The target is an ExoP galactose-binding-like domain-containing protein from Alteromonadaceae.

Target sequence: MLYLSAIMRQSKNIVNFLLITSSLAVASISYANNPLTDYIVEGNPVSPWKLGLGNAFSWSEKVENQQGKTKKGNLSVTPTKRNKQGDAINVKWRGKYADSAWFSILTLNGHKVDISSVEDQAALNLEVRVHRYPNSIAKIGMRCNWKNECKSELPLNALIKNLPKDEWSNLTIPLNCFNQDGQFDFKNLTDIFMISTQGKMEFDIAATYLVGLPQGNTGCKKQ

Starting nanobody, numbered sequentially: DVQLVESGGGLVQPGGSLRLSCAASGDTRSIFLMGWYRQAPGKQRELVATIYKSGSTDYADSVKGRFTISRDNAKNTVYLQMNSLRPEDTAVYYCNAGLFRRGSPFADYWGQGTLVTVSS

All structures and binding outcomes here are computed, and none has been measured.

## Step 1: Y109N

The binder's Tyr109, in CDR3, has no stable target contact. How does Y109N compare with the reference (the best design so far, initially the starting nanobody)?

Result: The variant is a better predicted binder and becomes the reference. Asn109 has no stable contact either, so contacts do not explain the gain.

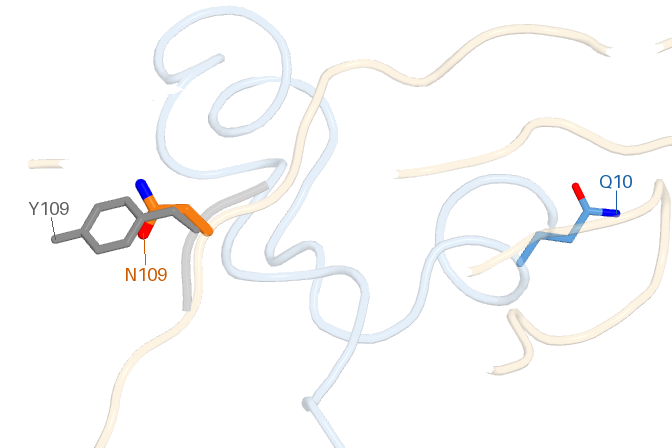
Y109N, with the old side chain gray, the new one orange and the target's Gln10 blue. The close-ups each come from a single predicted structure, whose polar contacts are dashed; only those that persist from model to model count as bonds in the text.

## Step 2: R102Q

Arg102 in CDR3 rests against the target's Pro214 and Gln215. What does R102Q do?

Result: It gives a far poorer predicted binder, which cannot be placed reliably on the target. Arginine stays, and its reach or charge may be what matters.

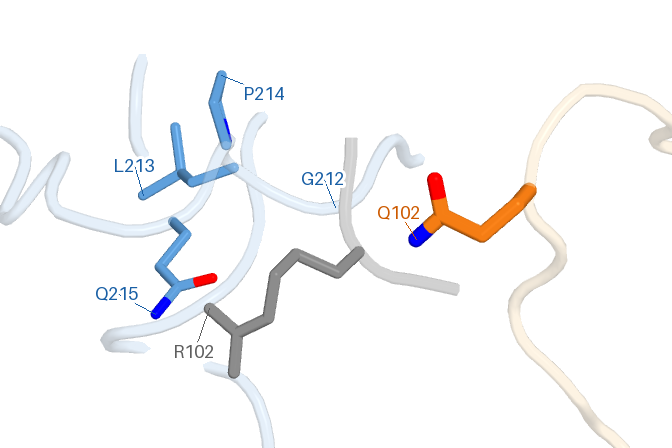
R102Q overlaid on the reference pose, beside target residues Gly212 to Gln215.

## Step 3: S56K, R102F, F106T

Ser56 in CDR2 hydrogen-bonds to target Asp114. In CDR3, Arg102 touches target Pro214 and Gln215, while Phe106 nestles among target Thr37, Val118, Ala122, Leu210 and Val211, bonding backbone to backbone with Leu210. How do S56K, R102F and F106T fare together?

Result: This is a far poorer predicted binder, with no dependable pose, and it is dropped. Losing Phe106's nonpolar packing is a plausible cause, but no replacement is isolated.

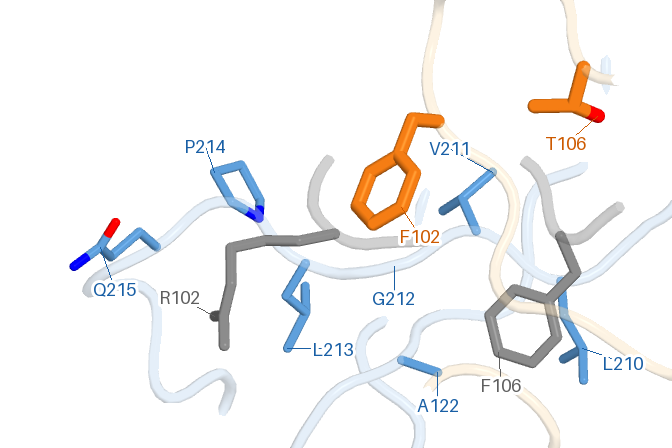
R102F and F106T overlaid on the reference pose, with target Ala122 and Leu210 to Gln215.

## Step 4: S104E

Ser104 in CDR3 shares a backbone hydrogen bond with target Gly212. What follows from S104E?

Result: Predicted binding is about the same, and the reference stands. Glu104 keeps the bond, which probably depends little on the side chain. Binder Tyr37 loses contact with target Pro35.

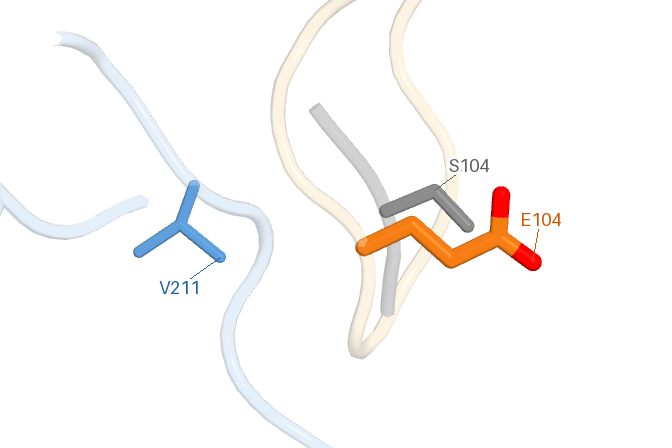
S104E beside the target's Val211.

## Step 5: F100L

Phe100 in CDR3 lies against target Gln121 and Gly212. How does F100L compare?

Result: A better predicted binder emerges and becomes the reference. Leu100 touches only Gln121, while binder Phe106 picks up Gly212. Binder Arg102 trades target Pro214 for Gln121 and bonds to Leu213's backbone. The smaller leucine may let the loop settle more snugly.

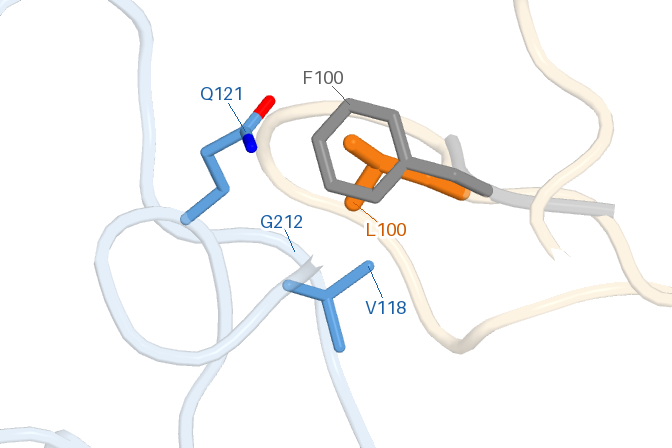
F100L with target Val118, Gln121 and Gly212.

## Step 6: T28I, L33A, K53A

In CDR1, Thr28 has no lasting contact and Leu33 touches target Leu36. Lys53 in CDR2 meets target Ser117. What happens with T28I, L33A and K53A?

Result: The combination is a far poorer predicted binder and is discarded. Both alanines only graze their partners, and the pose shifts, adding a salt bridge from binder Asp58 to target Lys112. Lost packing may outweigh that addition, though no single replacement can be blamed.

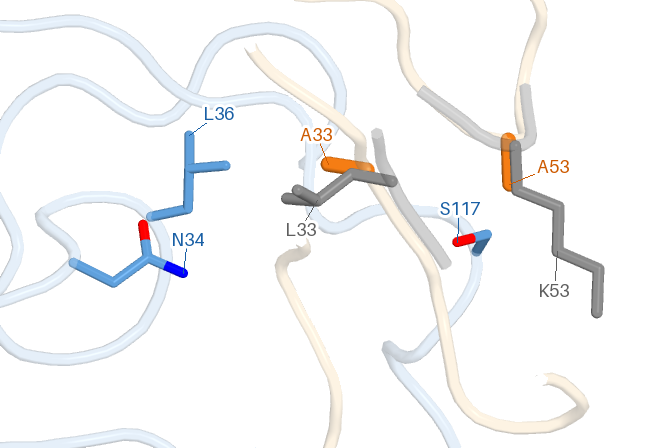
L33A and K53A with target Asn34, Leu36 and Ser117.

## Step 7: F32W, S104E, D108N

Phe32 in CDR1 touches target Thr37 and Val118. In CDR3, Ser104 bonds to target Gly212, and Asp108 bonds to target Asn34 near the similarly charged Asp38. What do F32W, S104E and D108N do together?

Result: They make a better predicted binder, and all three enter the reference. Trp32 additionally reaches target Ile115 and Leu210, Glu104 keeps the backbone bond, and Asn108 bonds to both Asn34 and Thr37. Broader packing and relief of charge repulsion may both help, but their contributions cannot be separated. S104E alone made little difference earlier.

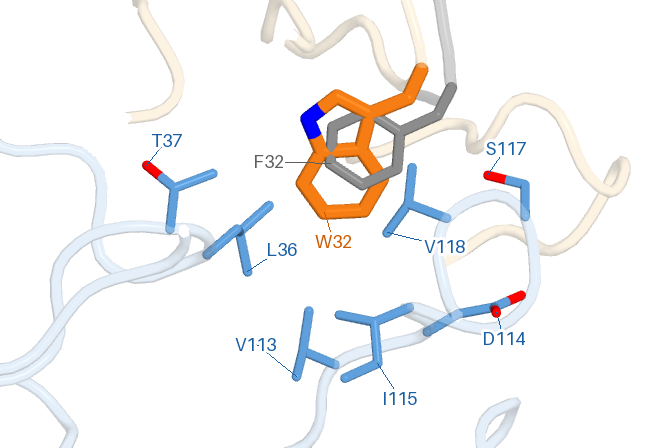
F32W amid target residues including Thr37, Ile115 and Val118.

## Step 8: R101F

Arg101 in CDR3 just brushes target Gly212. What is the effect of R101F?

Result: The variant is a far poorer predicted binder, so arginine remains. Phe101 also just brushes Gly212, but binder Trp32 and Phe106 lose target Leu210 and Gly212, respectively. The harm may be indirect, through the loop's shape.

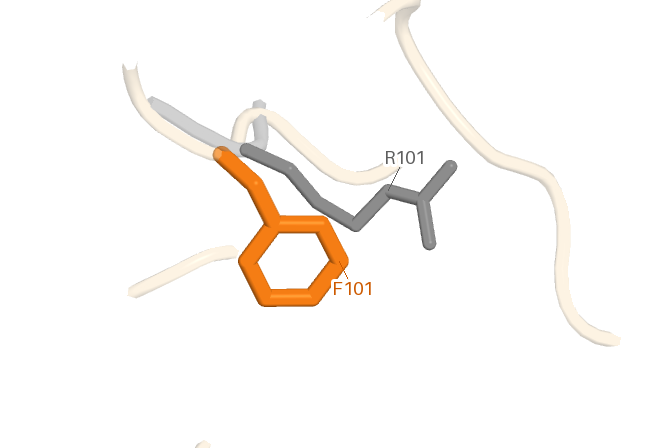
R101F, with no target residue near enough to draw.

## Step 9: Y52F

Tyr52 in CDR2 sits against target Val113 and Asp114. How does Y52F, which removes its hydroxyl, fare?

Result: It yields a far poorer predicted binder and is not kept. Phe52 retains only Asp114, binder Ser54 loses its bond to that aspartate, and binder Trp32 loses target Leu210. The hydroxyl may help position CDR2.

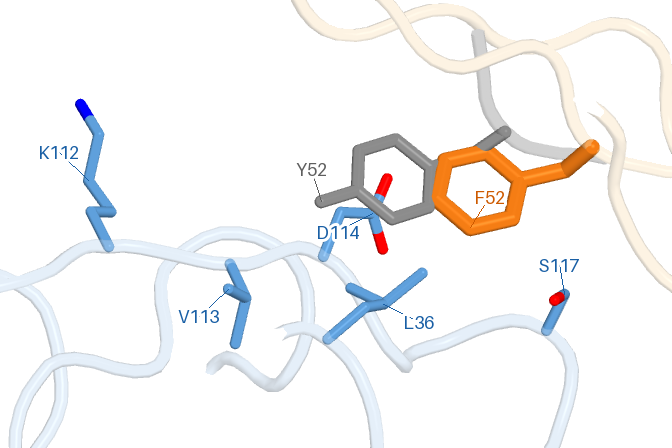
Y52F with target residues including Val113 and Asp114.

## Step 10: Y52W

The reference still has Tyr52 against target Val113 and Asp114. What about the larger ring of Y52W?

Result: Tryptophan makes a poorer predicted binder and is set aside. It bonds to Asp114's backbone and touches target Ile115, Ser117 and Val118. The pose moves, and binder Trp32 loses target Thr37, Ile115 and Leu210, suggesting that the two rings compete for space.

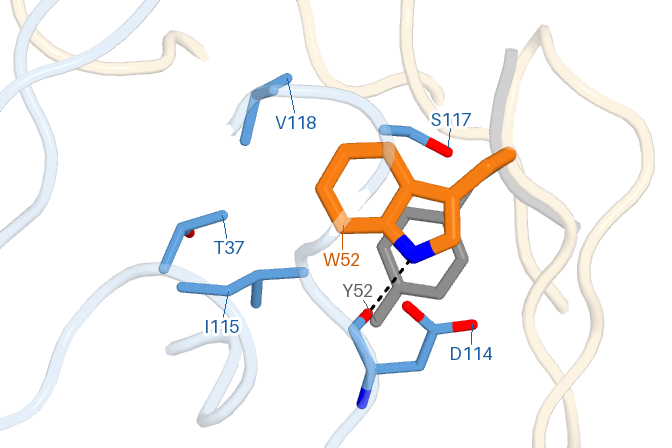
Y52W with target Asp114, Ile115, Ser117 and Val118, the reference overlaid on the new pose.

## Step 11: Y52R

Y52R puts a positive charge where the binder's tyrosine meets target Val113 and Asp114. How does it compare?

Result: This is a far poorer predicted binder, and tyrosine stays. Arg52 touches Asp114 and bonds to its backbone without forming a salt bridge. All three replacements here lose Val113 and part binder Trp32 from target Leu210, so tyrosine's particular fit seems important.

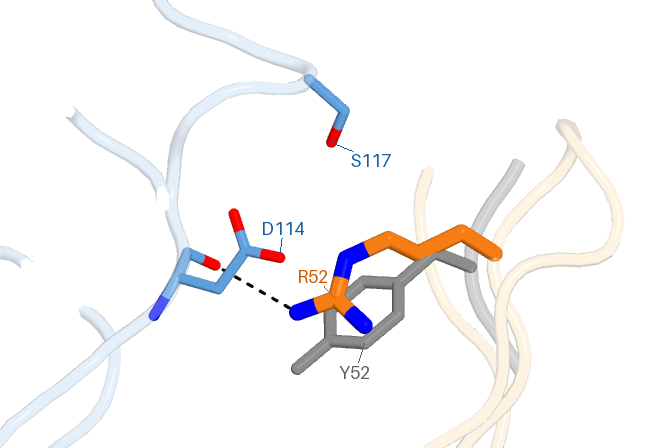
Y52R with target Asp114 and Ser117, the reference overlaid on the new pose.

## Step 12: N108S

Asn108 in CDR3 hydrogen-bonds to target Asn34 and Thr37. What does N108S do?

Result: The two designs are comparable predicted binders, and the reference keeps asparagine. Ser108 bonds only to Asn34, suggesting that the Thr37 bond is dispensable.

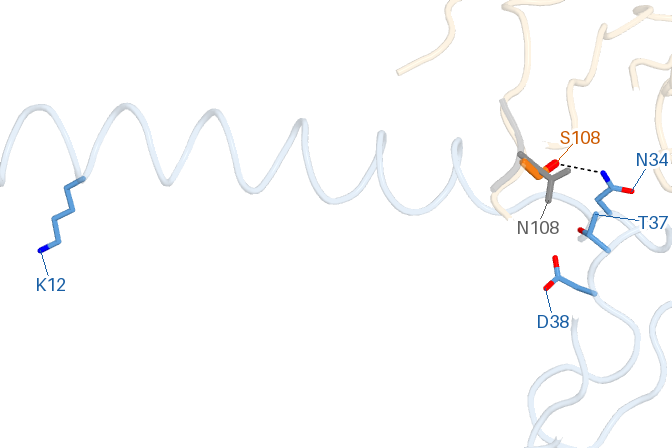
N108S with target Lys12, Asn34, Thr37 and Asp38.

## Step 13: T50Y

Thr50 in CDR2 touches target Leu36. What comes of T50Y?

Result: The variant is a poorer predicted binder and is dropped. Tyr50 still touches Leu36, but binder Trp32 loses target Leu210. The added bulk may disturb nearby packing.

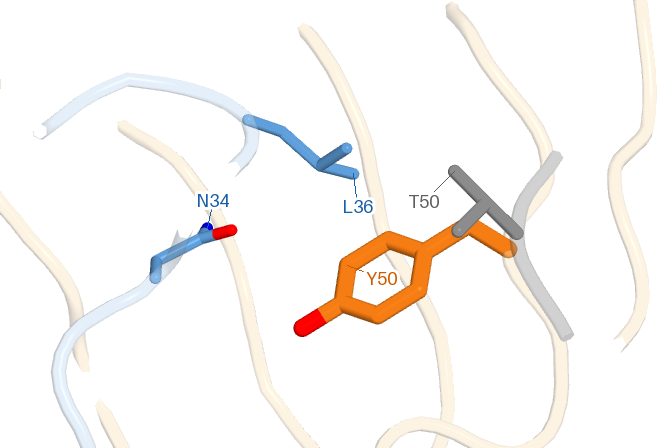
T50Y beside target Asn34 and Leu36.

## Step 14: S56R

Ser56 in CDR2 touches and hydrogen-bonds to target Asp114. How does S56R fare?

Result: A far poorer predicted binder results, leaving the reference unchanged. Arg56 forms a salt bridge with Asp114 and bonds to target Lys187's backbone. However, binder Leu47 and Thr50 lose target Leu36, and binder Trp32 loses target Leu210. Accommodating the long side chain probably costs more than the charge pairing returns.

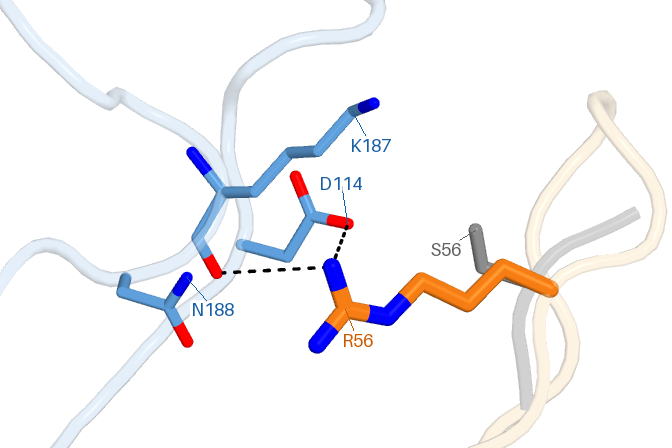
S56R with target Asp114, Lys187 and Asn188, the reference overlaid on the new pose.

## What the predictions favor

The best design carries F32W, F100L, S104E, D108N and Y109N. It is a far better predicted binder than the start, with a confidently modelled interface.

Final sequence: DVQLVESGGGLVQPGGSLRLSCAASGDTRSIWLMGWYRQAPGKQRELVATIYKSGSTDYADSVKGRFTISRDNAKNTVYLQMNSLRPEDTAVYYCNAGLLRRGEPFANNWGQGTLVTVSS

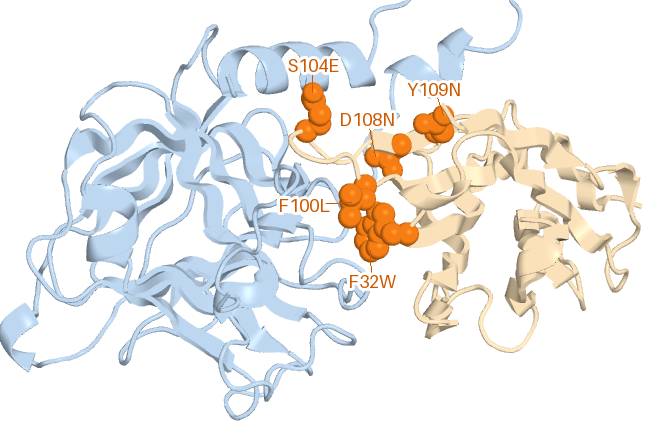
The final complex, with the target pale blue, the binder pale orange and the changed side chains as orange spheres.

The predictions favor aromatic residues, binder Trp32 and Phe106, on the target patch around Thr37, Val118 and Leu210, with the smaller Leu100 alongside. CDR3 pairs its backbone with target Leu210, Gly212 and Leu213, and does best with Arg101 and Arg102 retained. Binder position 104 accepts serine or glutamate, 108 suits a neutral polar partner for target Asn34, and 109 prefers asparagine to tyrosine.

Around target Asp114, they favor binder Tyr52 and the small hydrogen-bonding Ser54 and Ser56. Binder Leu33, Leu47 and Thr50 cover target Leu36. Changes to avoid are bulk at binder positions 50 and 56, replacing Tyr52, and probably trimming Leu33 and Lys53 together, even when a new salt bridge or hydrogen bond appears.